# Shaping a minibinder against a GatB/YqeY domain protein

The target is a GatB/YqeY domain-containing protein, or possibly one domain of it. Its binding site is a helical surface where leucine and valine side chains sit among positively charged residues.

Target sequence: MKIQELKRLVLVNKKVNKERSQALAAVLKQVESKTVGVKYDEKDEEKIVLGSFKKELKEQLQSKDMGAPYSKEVISLCEQVIEELSPKTLSKEQTEFEVRRFVNENPDAKMGQVMGYLKQTFGDTVDMQLAQKVVKSVLN

Starting minibinder, 84 residues: SSDGRFLAEVLEMAFAIMELAKLLLSPEEYEELWEEMLEIVRAIFHEHDEASEEEMEEDMEDLREYLREDLEEHRREEEEEEEQ

Computed backbone of the complex, before any changes:
């Protein structure tokens, strides 16, 4: 999602769902705090937008946990958009299944061999930080 | 409401038309279409939108700003093509 698409969604939702439009506008404000008057790489624009949804979600969940005011609509919107925009990666359970399968087929495999397999086989669909923790757990 | 959904569809159509226009029209033709689209949207909002006049004018100003940013990007892209 690019900045101009987010702006369009704010405008369109104003006619259908003011609460959703206000939630989108709150995220747009996060985006603008990072981009107005700041040069950024055009390749990073979509990461900045996605990161702003994640930041807004984090702030809303923190307010909820502290008993401060929060919005269920903002939380729901951010969760939905993050799910739609995030690279599809294997869950922890799916990653563990693939790791255990590989280790069963390659009993002498070490950390680097398992991580290399995951990267070669799944590429961007594996979360390498999650995978490292899972592989460490499986190999003990 | 059904009117809100209709107005949102009008906006989506307008945005889709202007995206296509960006690819097919000269900057001058784009600007002419842009002004016509804004007047059509204003007329539709005036007839169907239950928003106050003040809210409607804010919406039209936000839409105008959105399209101005698109036009600036289009002109920058055209200039880059001419330098090639």
């Amino acid at each position: 999602m690019k900045i101009q698409e987010l702006k369009r969604l704010v405008l369109v939702n104003k006619k259908v769902n003011k609460e959703r439009s206000q939630a989108l506008a709150a995220v747009l404000k996060q985006v603008e705090s990072k981009t107005v008057g700041v040069k950024y790489d055009e390749k990073d624009e979509e990461k900045i937008v996605l990161g702003s949804f994640k930041k807004e979600l984090k702030e809303q969940l923190q307010s909820k946990d502290m008993g401060a005011p929060y919005s269920k609509e903002v939380i729901s919107l951010c969760e939905q958009v993050i799910e739609e925009l995030s690279p599809k990666t294997l869950s922890k359970e799916q990653t563990e299944f693939e790791v255990r399968r590989f280790v069963n087929e390659n009993p002498d495999a070490k950390m680097g061999q398992v991580m290399g397999y995951l990267k070669q086989t799944f590429g961007d669909t594996v979360d390498m930080q999650l995978a490292q923790k899972v592989v460490k757990s499986v190999l003990n | 409401s059904s009117d809100g959904r209709f107005l949102a569809e009008v906006l989506e159509m307008a945005f889709a038309i202007m995206e296509l226009a960006k690819l097919l029209l000269s900057p001058e033709e784009y600007e002419e279409l842009w002004e016509e689209m804004l007047e059509i949207v204003r007329a539709i909002f005036h007839e169907h939108d239950e928003a106050s006049e003040e809210e409607m004018e804010e919406d039209m100003e936000d839409l105008r700003e959105y399209l101005r940013e698109d036009l600036e990007e289009h002109r920058r892209e055209e200039e880059e093509e001419e330098e090639q």

All structures and outcomes here are computed, and none has been confirmed by experiment. Mutations are always in the binder, and each design is compared with the parent sequence, the best one so far.

## Helix 1 and the surface around target V12

What does E to I at position 12 do?

Result: It is predicted to be strongly deleterious. Binder E12 rests against target V12, but with isoleucine the binder has no reliable placement. The contacts do not explain why, though a beta-branched side chain may fit poorly here.

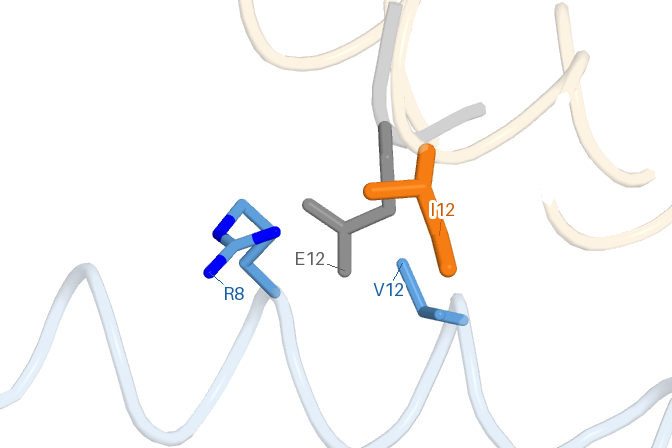
E to I at position 12, with the old side chain gray, the new one orange, and target R8 and V12 blue. Only one of the repeated predictions is pictured each time, with dashes for its possible hydrogen bonds; a bond that most other predictions lack is treated as absent in the text.

What about A to L at position 8 with D to V at position 62?

Result: The pair is predicted to be deleterious. Leucine reaches target V12 and V16, which alanine only grazes, while binder E12 loses touch with V12. On helix 3, valine still meets target L11 but cannot keep aspartate's salt bridge to target K14, which binder E55 picks up. Either mutation could be responsible.

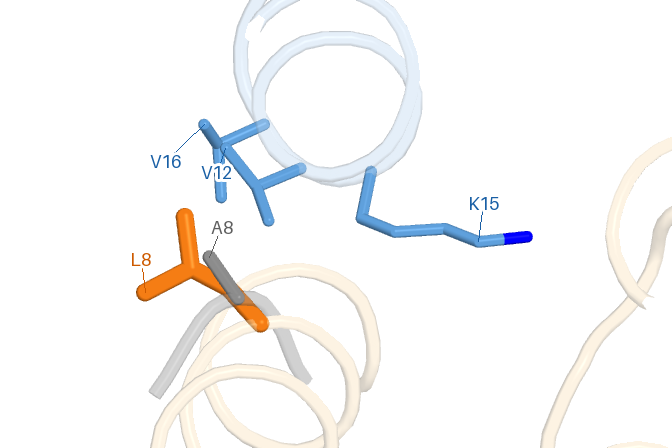
A to L at position 8, beside target V12, K15 and V16.

How do L to A at position 7, F to E at position 15 and E to D at position 69 fare?

Result: The prediction is strongly deleterious, with no dependable binding arrangement. In the parent sequence, L7 touches target K15, F15 covers target R8, L11 and V12, and E69 pairs with target K7. A charge on the greasy patch under F15 is a plausible cause, though not an isolated one.

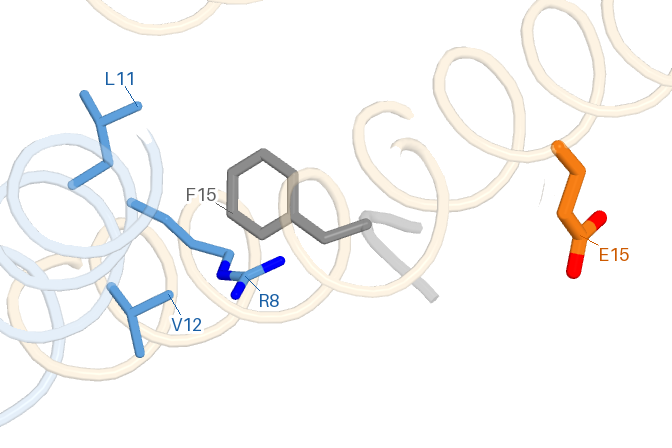
F to E at position 15, laid onto the parent's pose, with target R8, L11 and V12.

## Helix 3 along target Q4 to L11

What follows from E to I at position 73?

Result: This mutation is predicted to be beneficial and enters the parent sequence. Glutamate has no lasting partner, whereas isoleucine leans on target Q4, probably extending the surface that helix 3 buries.

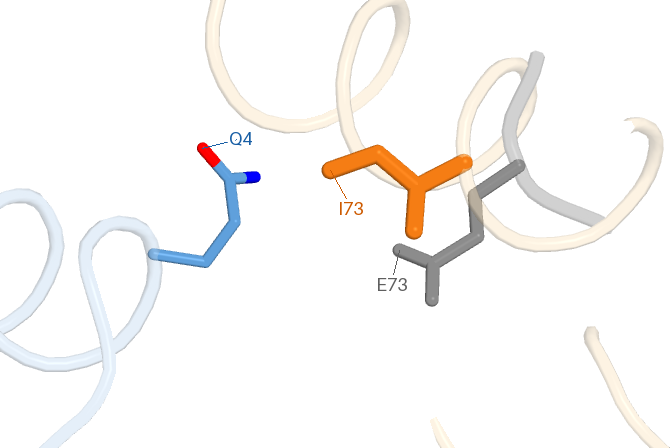
E to I at position 73, next to target Q4.

What happens with L to A at position 11 and D to Y at position 62?

Result: Together they are predicted to be beneficial, and both carry forward. Alanine gives up most of leucine's contact with target V12 and K15. Where aspartate touches only target L11, tyrosine spreads over target K7, V10 and L11 and hydrogen bonds to the K7 backbone. Binder D59 and L63 also reach target L11. The ring's gains probably outweigh the lost leucine.

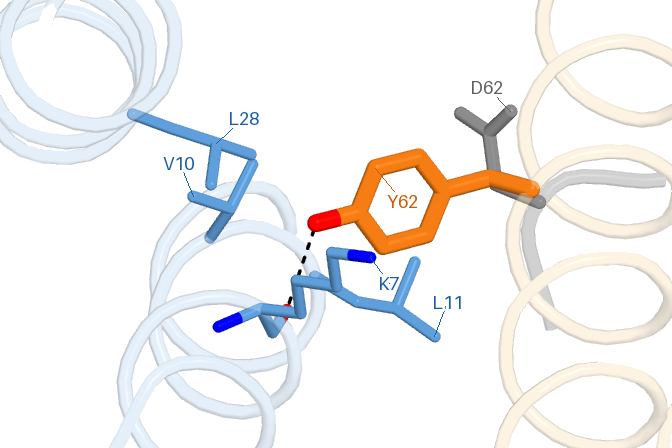
D to Y at position 62, with target K7, V10, L11 and L28.

## Helix 1 across target R8 to K15

How does A to L at position 11 work alongside H to Y at position 74?

Result: The design is predicted to be beneficial and becomes the parent sequence. Alanine merely brushes target V12, while the restored leucine nestles against target L11, V12 and K15. Position 74 makes no steady contact in either form, so hydrophobic packing by leucine is the likelier explanation.

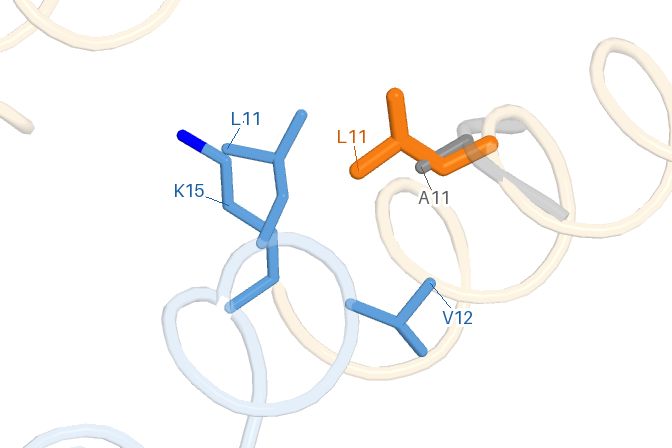
A to L at position 11, facing target L11, V12 and K15.

And L to K at position 11 with E to P at position 69?

Result: These are predicted to be strongly deleterious, leaving the binder's placement uncertain. Lysine would bring positive charge to a nonpolar contact beside target K15. Proline removes the salt bridge to target K7 and may distort helix 3.

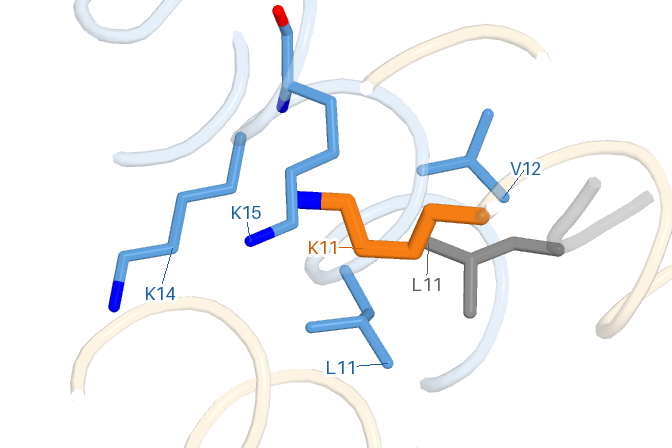
L to K at position 11, laid onto the parent's pose, with target L11, V12, K14 and K15.

What does F to Q at position 15 do alone?

Result: It is predicted to be strongly deleterious. Phenylalanine lies against target R8 and V12, and no convincing complex emerges with glutamine. Taken with the earlier glutamate, this suggests the spot needs a large nonpolar surface.

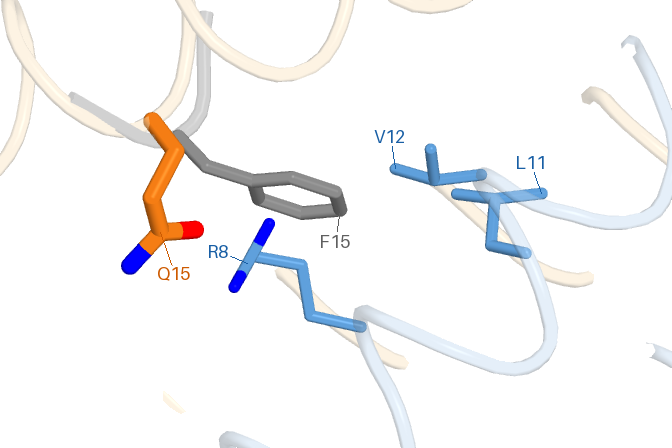
F to Q at position 15, near target R8, L11 and V12.

## Around target K14 and K15

What comes of L to A at position 7, Y to D at position 62 and E to D at position 69?

Result: The trio is predicted to be deleterious. Binder A7 still touches target K15, and D69 still pairs with target K7. Binder D62 gains a salt bridge to target K14 but surrenders tyrosine's packing and hydrogen bond, while D59 and L63 leave target L11. That trade probably explains the decline.

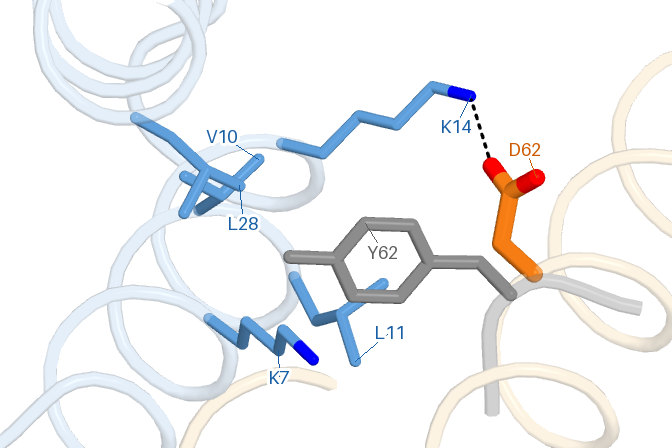
Y to D at position 62, with target K7, V10, L11, K14 and L28.

What if L to A at position 7 accompanies W to A at position 34 and M to V at position 56?

Result: This combination is predicted to be beneficial, and all three join the parent sequence. Alanine preserves the contact with target K15. Positions 34 and 56, on helices 2 and 3, have no stable target partner before or after, so the contacts leave the gain unexplained.

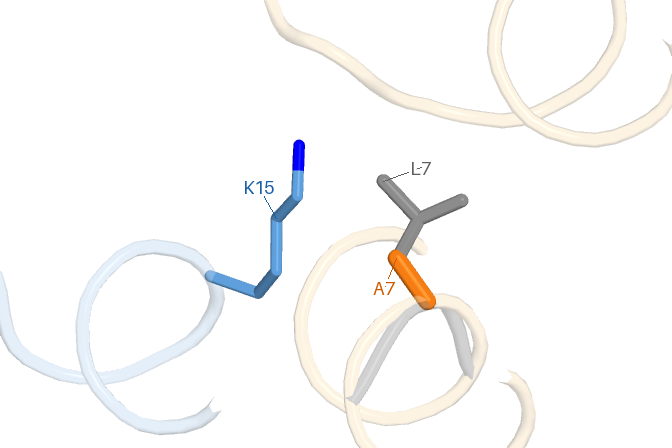
L to A at position 7, beside target K15.

How about A to I at position 8 with D to L at position 49?

Result: The predicted effect is deleterious. Isoleucine meets target V12 and V16 more fully, but binder E12 and F15 both lose V12, suggesting crowding, as with leucine earlier. In the loop, L49 also forfeits aspartate's salt bridge to target K15.

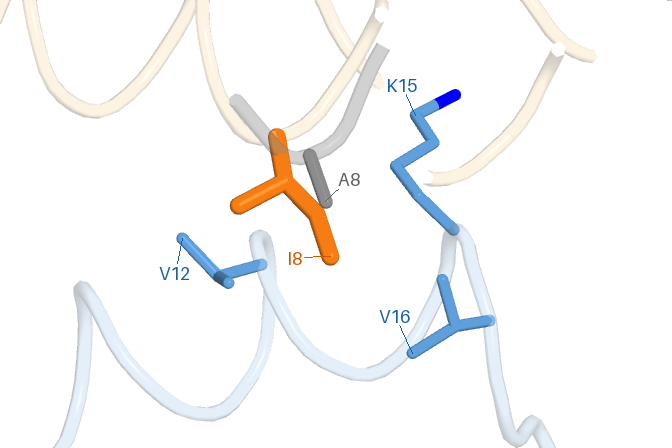
A to I at position 8, with target V12, K15 and V16.

What do A to V at position 7 and L to F at position 63 bring?

Result: They are predicted to be neutral, so the parent sequence stands. The larger side chains keep the same partners, target K15 and L11 respectively, with no evident reward for the bulk.

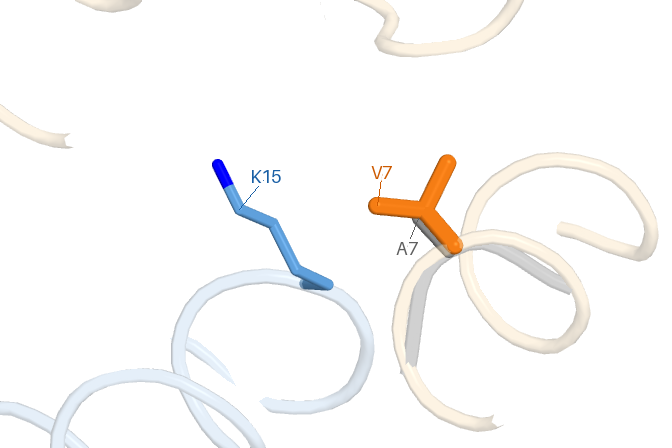
A to V at position 7, beside target K15.

## The edges of the interface

What is the effect of R to N at position 76?

Result: The mutation is predicted to be neutral and is not retained. This helix 3 arginine only skims target E42, so asparagine's lack of contact probably costs little.

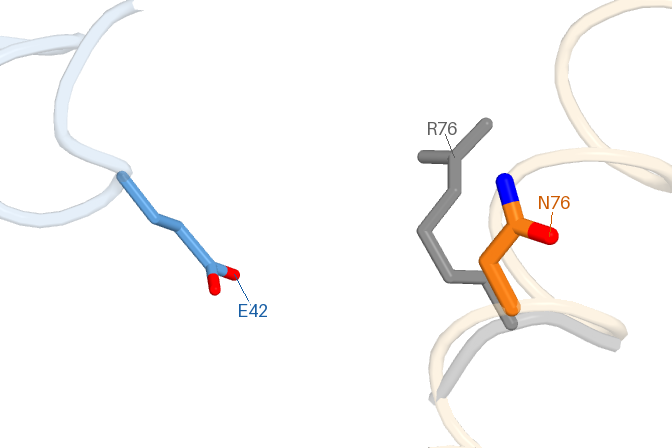
R to N at position 76, near target E42.

How does E to L at position 12 fare?

Result: Its predicted effect is neutral, and glutamate stays. Both side chains rest on target V12. Losing the charge is tolerable here, hinting that isoleucine's trouble lies in its shape, although the parent sequence differs too.

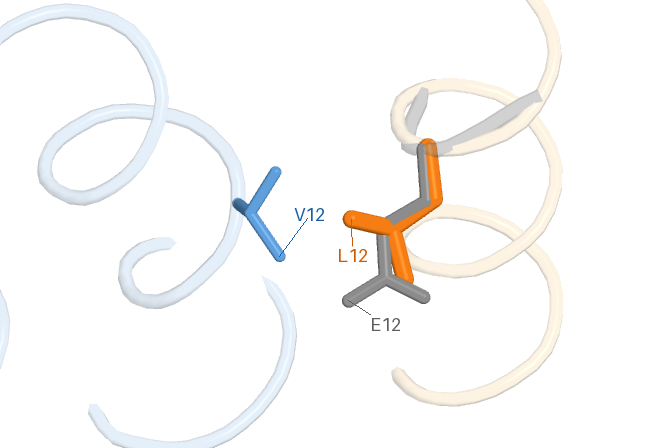
E to L at position 12, against target V12.

## The aromatic contacts

What happens with E to G at position 31, Y to D at position 62 and Y to M at position 66?

Result: The set is predicted to be deleterious. Binder D62 again exchanges broad packing for a salt bridge to target K14. Methionine keeps the backbone hydrogen bond to target Q4 and reaches target L11, but loses tyrosine's hydrogen bond to target R8. Glycine, away from the interface, might loosen helix 2. Their effects cannot be separated.

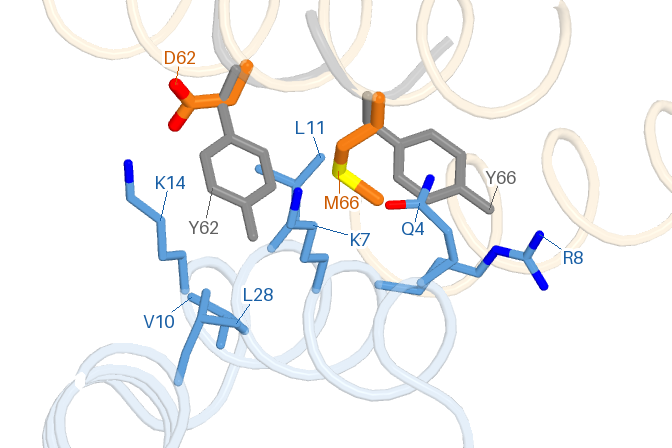
Y to M at position 66 and Y to D at position 62, with target Q4, K7, R8, V10, L11, K14 and L28.

What about F to Q at position 15 with Y to E at position 62?

Result: This pair is predicted to be strongly deleterious. Glutamine holds target R8 but loses target V12. Glutamate touches target L11 and pairs with target K14, abandoning K7 and V10. Binder L11 also loses target L11 and K15, suggesting that the hydrophobic center is loosening.

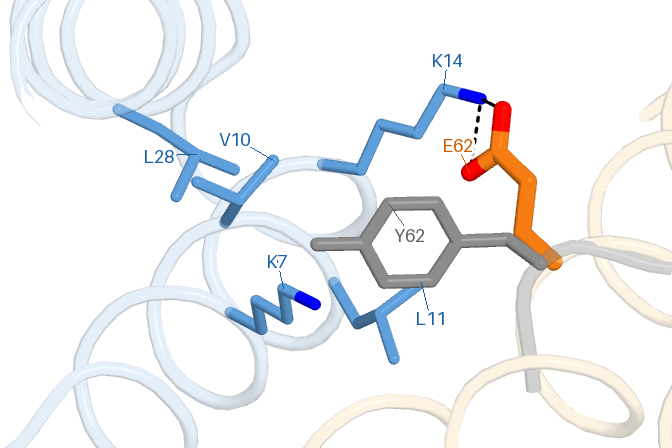
Y to E at position 62, with target K7, V10, L11, K14 and L28.

## The whole interface

The best design is predicted to be far better than the start and has a confidently modelled interface. It carries L to A at position 7, W to A at position 34, M to V at position 56, D to Y at position 62, E to I at position 73 and H to Y at position 74.

Final sequence: SSDGRFAAEVLEMAFAIMELAKLLLSPEEYEELAEEMLEIVRAIFHEHDEASEEEVEEDMEYLREYLREDLEIYRREEEEEEEQ

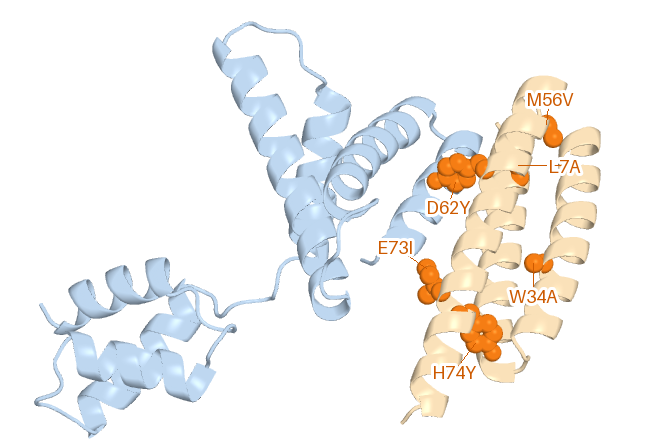
The final complex, with the target pale blue, the binder pale orange and side chains that differ from the start as orange spheres.

The predictions favor a hydrophobic center, with binder L11 and F15 covering target V12 and Y62 spanning target K7, V10 and L11. Binder Y66 and I73 extend that surface to target Q4. Around it, the binder's acidic E19, D49, E55, D59 and E69 meet the target's positive charges, though none is tested alone. Position 7 can be small, and position 12 accepts glutamate or leucine.

The predictions disfavor polar replacements for F15 and isoleucine at position 12. Designs with several mutations also warn against bulk at position 8, lysine at 11, leucine at 49, proline at 69 and trading the ring at 62 for a salt bridge.